Target, the polymerase nucleotidyl transferase domain-containing protein of Rhodopseudomonas palustris: MLSDPPAVVKPSDALAAHHDRLDAILATFGMTRPRLFGSVARGEDAPGSDLDLLVDAAPGTSLYDFARAEQALERVLGCRVEIVTAGLLAPDVAARIEADLVPLR

Starting design, a 70-residue minibinder: MSEEEELLEEIKRLLKKLIEYFERNGAESEELRKIFEELDEFLEELKEKGYDDLAEYLIEGVKAIVRRYR

This is the structural model for those sequences.
């Protein structure tokens, strides 16, 4: 059973395999400085967990760019990716995430 | 109708417009770029007016739609 999860990966495992490609892919969307938050940052991720990233993005970056960047990373990593920037978040949510950030190595 | 109810109706209209686009088309086009321009502008309006819950609702809706049709 555990040896055959058909389409779901553990994000921390996917990240370990592919982390060196993330900066280049994000840069094509004007995004830099990916930092982890959520279950992966806490060391609590499981198969089916999201990979949660906070990035810096140029002013005026579109929701389309975020959706496209997520799809591009999902294609590489094989897991669901959520990309946010501080400007997309309510201020109290942004502050909470900032307290728990882990740099993407 | 209250301002919040009017803004929610506009969110639903925009999300429906995006769904209908993807149901007709599977590829990028100038039409898609214009739909996102409209979405981005409305998101800014929601945040400027302090409707952070509606802004989150819009963001989540857009991302869910893109995932469904990608």
């Amino acid at each position: 059973m555990l040896s055959d999860p058909p389409a779901v990966v553990k994000p921390s495992d996917a990240l370990a395999a592919h982390h060196d490609r993330l900066d280049a892919i994000l840069a094509t969307f004007g995004m830099t400085r990916p930092r982890l938050f959520g279950s992966v940052a806490r060391g609590e991720d499981a198969p089916g967990s999201d990979l949660d990233l906070l990035v810096d993005a140029a002013p005026g970056t579109s929701l389309y760019d975020f959706a496209r960047a997520e799809q591009a990373l999902e294609r590489v990593l094989g897991c669901r990716v959520e990309i946010v920037t501080a400007g997309l978040l309510a201020p109290d949510v942004a502050a909470r995430i900032e307290a728990d950030l882990v740099p993407l190595r | 109708m209250s301002e919040e109810e009017e803004l929610l109706e506009e969110i639903k209209r925009l999300l429906k417009k995006l769904i209908e686009y993807f149901e007709r088309n599977g590829a990028e086009s100038e039409e898609l770029r214009k739909i996102f321009e409209e979405l981005d502008e409305f998101l800014e309006e929601l945040k400027e007016k302090g409707y952070d819950d509606l802004a989150e609702y819009l963001i989540e809706g857009v991302k869910a739609i893109v995932r469904r049709y990608r």

The site centred on a target helix carrying L63 and Y64, with the acidic E70 and E74 farther along and a short strand beside it. The binder's second and third helices gathered hydrophobic side chains around L63 and Y64, while its basic residues met the glutamates. All structures and outcomes described here were computed, and none was measured in an assay.

## Mutant 1: L43H

With L43H, predicted binding stayed about where it was. In the binder's second helix, L43 had rested against target L63. The more polar histidine lay against target L88 instead, and binder I59 also lost its contact with L63. The leucine therefore seemed dispensable, but the starting design was retained.

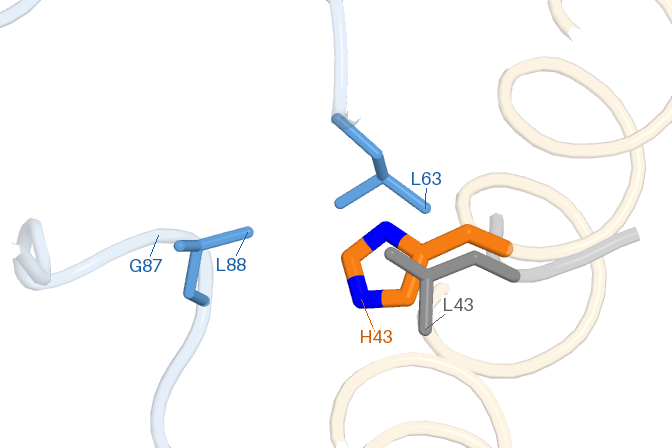
L43H near target L63, G87 and L88, with the old side chain gray, the new one orange and target residues blue. Here and below, any dashes link polar atoms that lie close in one sampled model; a bond that most other predictions lack is treated as absent in the text.

## Mutant 2: L43A and R67K

Together, L43A and R67K made predicted binding stronger. The small alanine only grazed target L63. In the third helix, R67 had formed salt bridges with target E70, E74 and E82, but also lay near the positive R80. Lysine kept the bridges to E70 and E74, left R80 and met Q71, while binder K63 lost its bridge to E82. Relief of repulsion may have helped, although neither substitution was tested alone. Both were carried forward.

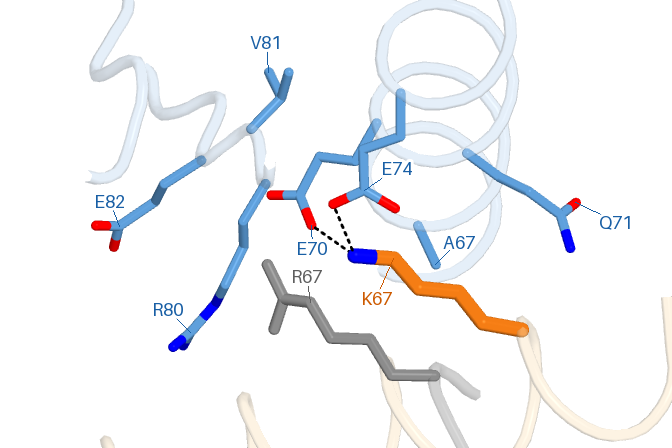
R67K among target E70, Q71, E74, R80 and E82.

## Mutant 3: E60W

Compared with the best design so far, E60W was computed to bind about equally well. In the third helix, E60 had paired with target R80 while lying close to the like-charged E82. Tryptophan barely reached R80. Losing an attraction and a repulsion together may have balanced out, and E60 stayed.

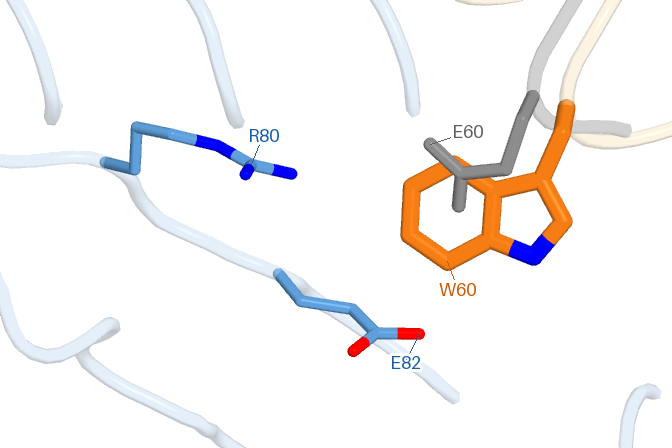
E60W beside target R80 and E82.

## Mutant 4: L39F and K47R

The L39F and K47R mutant was expected to lose affinity. Both substitutions lay in the second helix, where F39, like the leucine, hardly touched target L63. Arginine exchanged the lysine's hydrogen bond to the backbone of target G87 for one to L88. Elsewhere, binder D40 lost its hydrogen bond to target S62, and binder E28 its packing on target Y64. The pair was not kept.

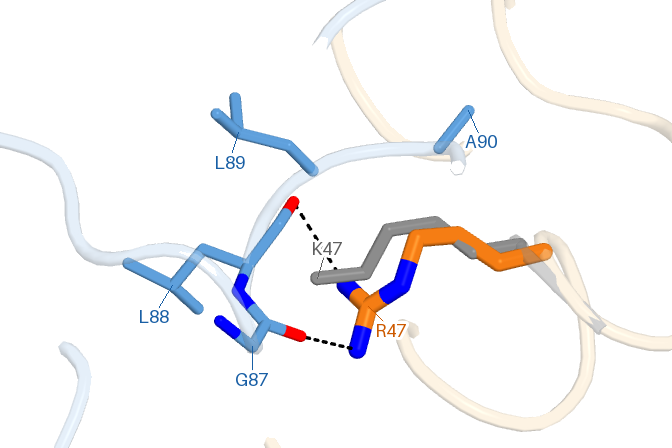
K47R beside target G87, L88, L89 and A90.

## Mutant 5: K47R

When K47R was made alone, predicted binding improved. The hydrogen bond again moved from the backbone of target G87 to that of L88, and the arginine now also lay along L89 and A90. Its longer reach and broad guanidinium group plausibly suited this stretch of accessible backbone. The result pointed to L39F as the liability in the previous pair, and R47 was carried forward.

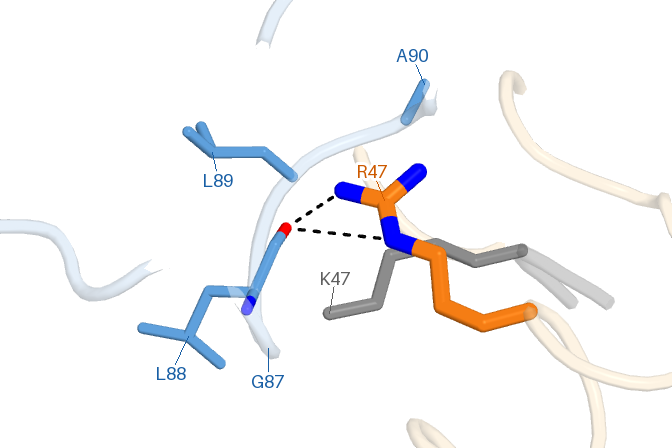
K47R with target residues G87 to A90.

## Mutant 6: F22Y

F22Y made predicted binding much weaker. In the first helix, both phenylalanine and tyrosine only brushed target Y64, but binder L32 lost its packing on that ring. The added hydroxyl may have disturbed the binder's own packing, though the contacts alone did not explain so large a loss. F22 was retained.

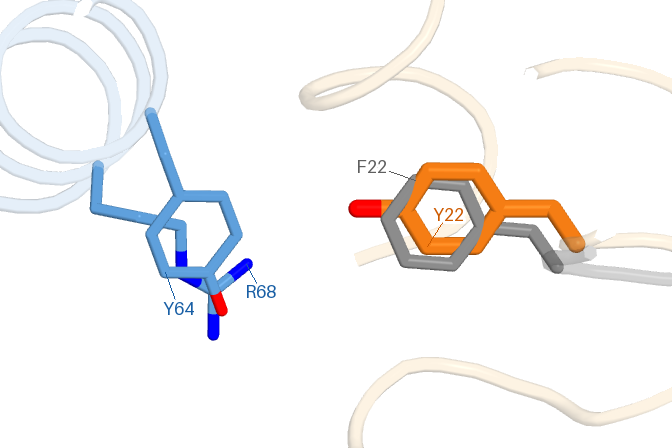
F22Y near target Y64 and R68.

## Mutant 7: F36W

Against the best design so far, the computed outcome of F36W was strongly unfavorable. From the second helix, F36 had packed against both target L63 and Y64. The mutant could not be placed reliably on the target, so its contacts were unknown. The larger indole probably did not fit this central space, and F36 stayed.

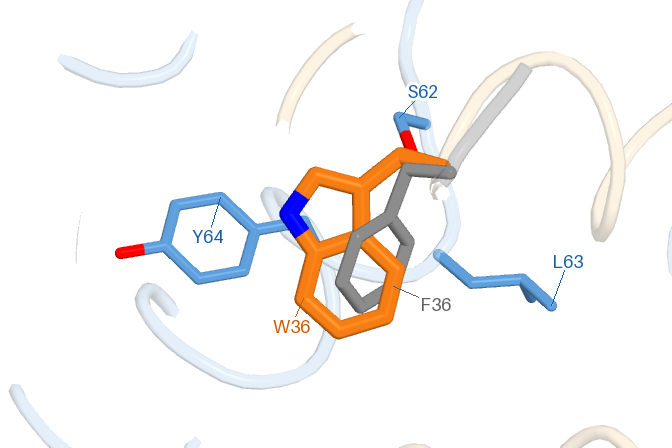
F36W laid onto the earlier design's pose, with target S62, L63 and Y64.

## Mutant 8: V62Q and R70F

The mutant carrying V62Q and R70F was predicted to lose much of its affinity. V62, in the third helix, had packed on target L63, and the binder's terminal R70 had lain against target R68 despite their like charges. No dependable arrangement of the complex emerged. A polar amide would be a poor partner for leucine, but its effect could not be separated from that of R70F. Neither was kept.

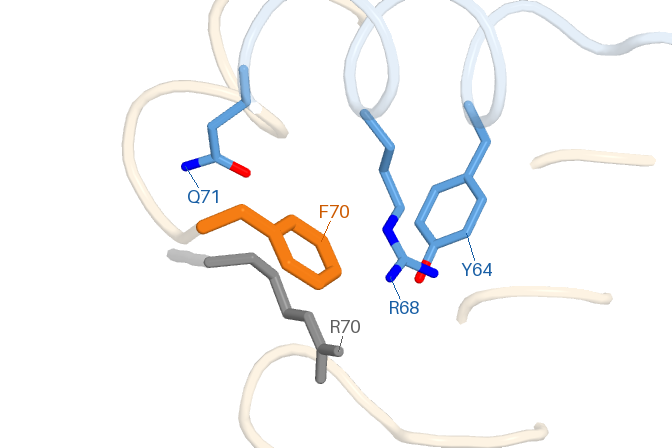
R70F near target Y64, R68 and Q71.

## Mutant 9: F22L and E28D

In the case of F22L with E28D, predicted binding fell sharply. F22 had scarcely touched target Y64, whereas E28, in the loop before the second helix, had packed on it and formed a hydrogen bond. Both replacements were smaller, and the mutant had no well-defined position on the target. The cause remained unresolved, and the pair was dropped.

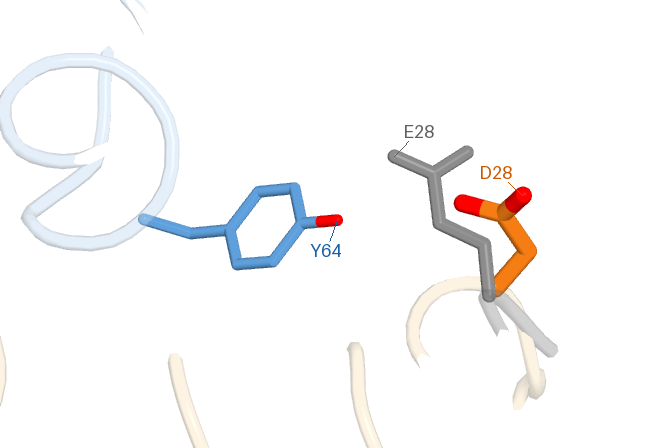
E28D beside target Y64.

## Mutant 10: D52Y

D52Y strengthened predicted binding. In the third helix, D52 had touched target A90, and tyrosine extended the contact to P91. Aromatic rings pack well against proline, so this nonpolar patch probably suited a ring better than a carboxylate. Binder R47 also shifted its hydrogen bond to the backbone of target G87 while packing on L88, and binder E28 regained a salt bridge with target R68. Y52 was carried forward.

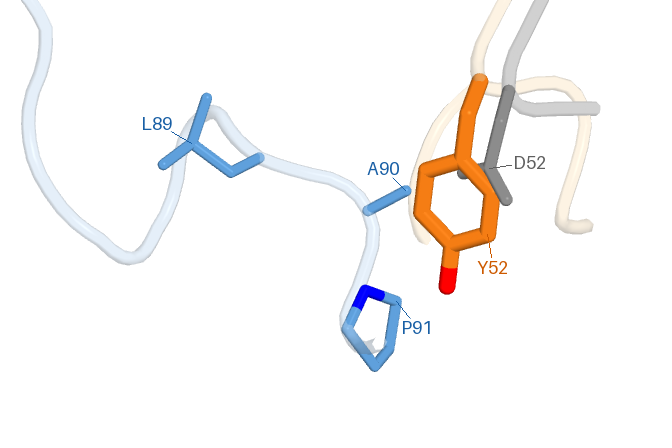
D52Y beside target L89, A90 and P91.

## Mutant 11: L15F and F36M

The computed effect of L15F with F36M was roughly neutral. Position 15, in the first helix, made no lasting contact with the target in either form. Methionine preserved the packing of F36 on target L63 and Y64, suggesting that a flexible hydrophobic chain could replace the ring, at least alongside L15F. The best design so far was unchanged.

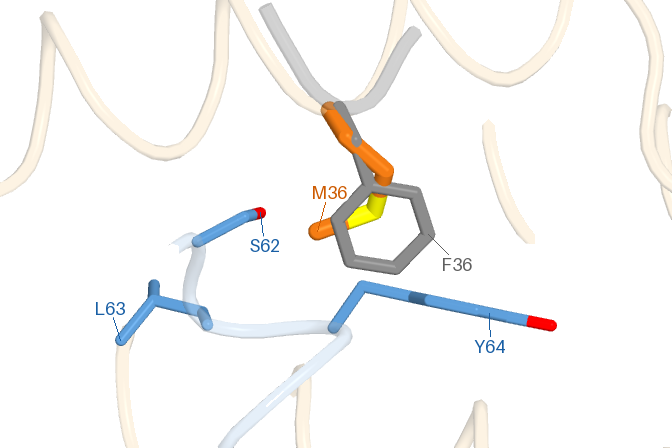
F36M with target S62, L63 and Y64.

## Mutant 12: E28F and F36Y

The E28F and F36Y mutant was expected to bind far more weakly. E28F removed the carboxylate that had met target Y64 and R68, and F36Y added a hydroxyl to the ring lying against target L63 and Y64. The complex could not be modelled with confidence. Crowding at position 36 would agree with the tryptophan result, but either substitution could have been responsible, and both were discarded.

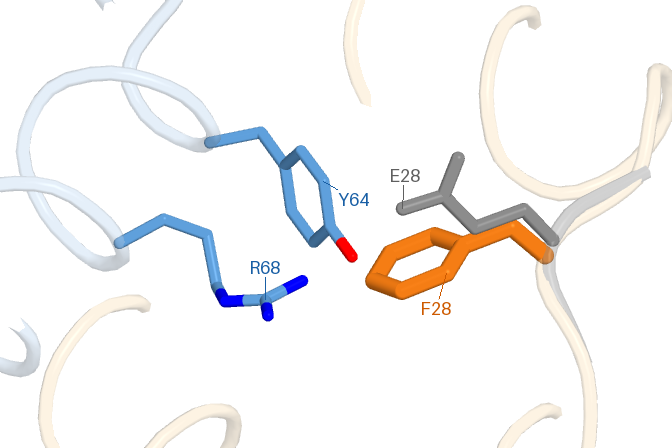
E28F laid onto the earlier design's pose, with target Y64 and R68.

## Mutant 13: D40F

With D40F, predicted binding dropped steeply. In the second helix, D40 had hydrogen-bonded to target S62 and the backbone of L63. Phenylalanine packed on target L63 and L88 but could form neither bond, and binder L32 and F36 lost their packing on target Y64 and L63, respectively. The aspartate apparently acted as a polar anchor that held its hydrophobic neighbors in register, and it was retained.

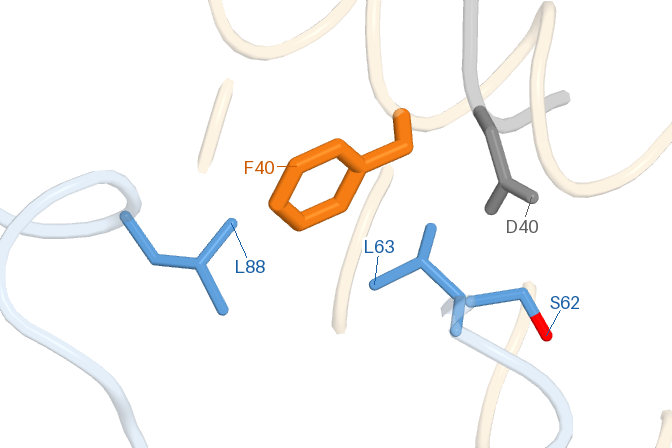
D40F among target S62, L63 and L88.

## Mutant 14: R47Y and R70F

R47Y with R70F weakened predicted binding. Tyrosine packed along target L88 to A90 and hydrogen-bonded to the backbone of L89, replacing the arginine's bond to G87. At the binder's terminus, F70 avoided the repulsion from target R68 and packed on Y64, but lost the hydrogen bond to it. These exchanges did not reveal which substitution was costly, and both arginines stayed.

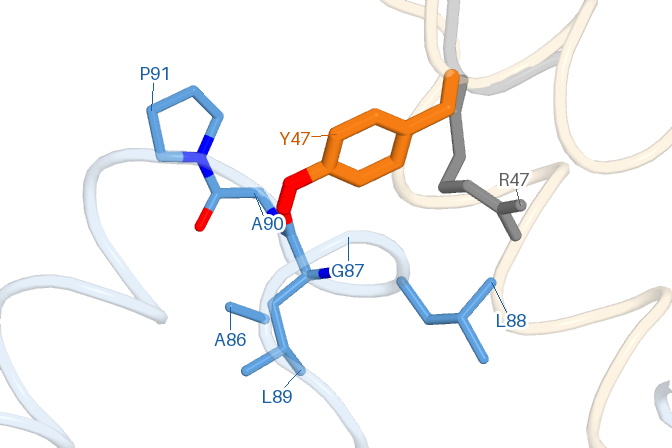
R47Y along target residues A86 to P91.

## Mutant 15: E28G

Relative to the best design so far, E28G was computed to make little difference. Glycine gave up the hydrogen bond and packing with target Y64 and the salt bridge with R68. Those contacts evidently contributed little on balance, perhaps because water competed for them. The earlier losses involving position 28 were thus unlikely to reflect missing glutamate contacts alone. E28 was retained.

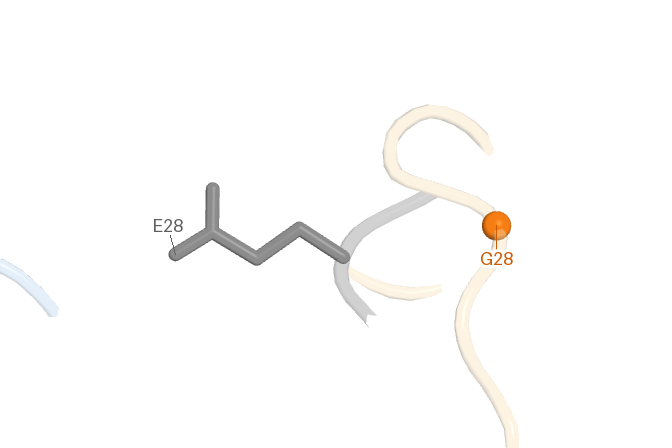
E28G with the old binder laid onto the new pose, and no target residue close enough to be drawn.

## Mutant 16: L32D

The L32D mutant was predicted to lose affinity. In the second helix, L32 had packed against target Y64, whereas aspartate made no persistent contact. Binder E28 also disengaged, but since E28G had been tolerated, the lost hydrophobic cover on Y64 was the likelier cause. L32 stayed.

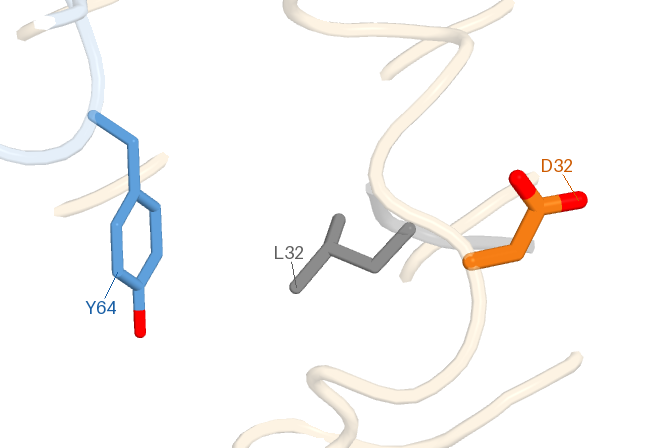
L32D near target Y64.

## Mutant 17: L39F and R70L

For L39F with R70L, predicted binding became far worse. F39 again barely met target L63. L70 kept the packing on target R68 but lost the hydrogen bonds to Y64 and R75. Binder E28 and L32 also stopped packing on target Y64, as did binder F36 on target L63. A bulkier residue 39 may have distorted the second helix, although R70L could also have contributed. Neither was kept.

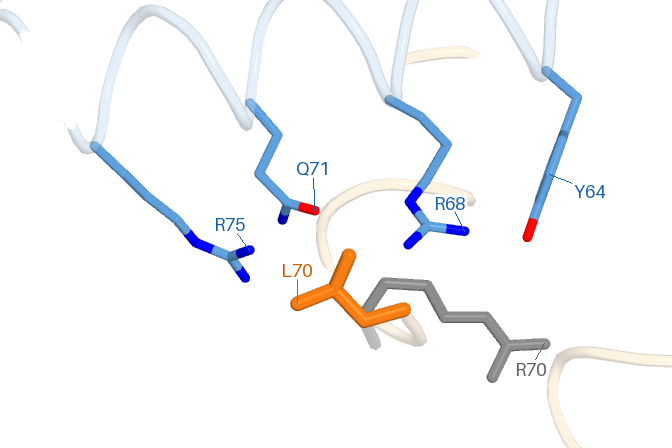
R70L among target Y64, R68, Q71 and R75.

## Mutant 18: V62F

V62F made predicted binding weaker. Valine had packed on target L63, and phenylalanine reached Y64 as well, while binder E28 lost its contacts with target Y64 and R68. The ring probably crowded an already well-filled space, so that added contact did not mean a better fit. V62 was retained.

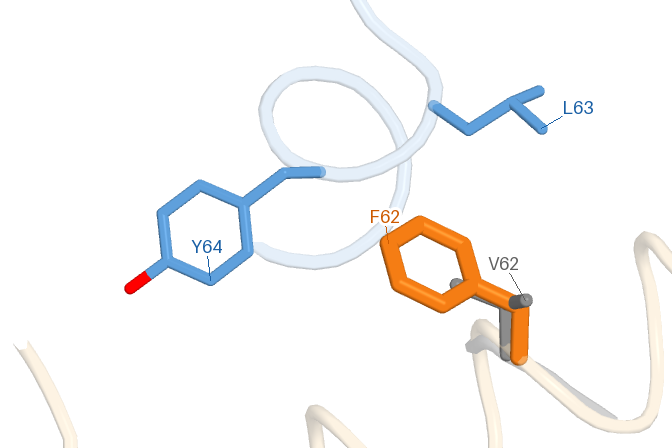
V62F against target L63 and Y64.

## The resulting design and the site's preferences

The best design overall was mutant 10, which carried L43A, K47R, D52Y and R67K. It was predicted to bind far better than the starting design, with a confidently modelled interface.

Final sequence: MSEEEELLEEIKRLLKKLIEYFERNGAESEELRKIFEELDEFAEELREKGYYDLAEYLIEGVKAIVKRYR

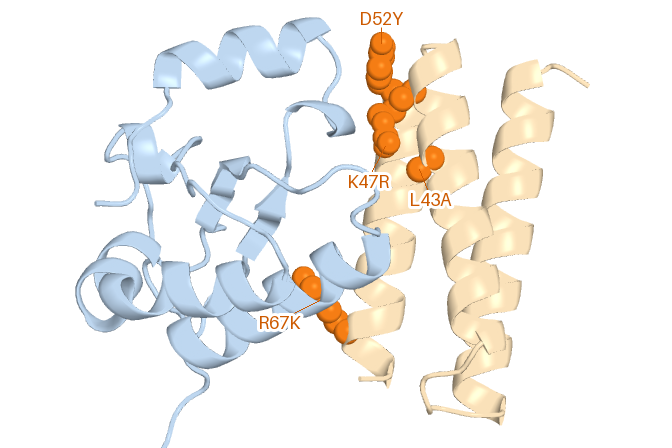
The final complex, with the target pale blue, the binder pale orange and the side chains that differ from the start as orange spheres.

The predictions favored a close hydrophobic fit around target L63 and Y64, supplied by binder L32, F36, I59, V62 and V66, with D40 anchoring it to target S62 and the L63 backbone. Methionine appeared acceptable at binder position 36, and position 43 did not need a large side chain. At one edge, the predictions favored binder R47 against target G87 and L88, and an aromatic Y52 over target A90 and P91. At the other, binder K63 and K67 supplied positive charge for the target's E70 and E74. Binder E28 and E60 mattered little.

The predictions disfavored extra bulk at binder positions 36 and 62, and probably 39, as well as a charge at 32, tyrosine at 22 and a hydrophobic ring in place of D40. Every mutant with a hydrophobic replacement for binder R70 also fared worse, although that change was never tested alone.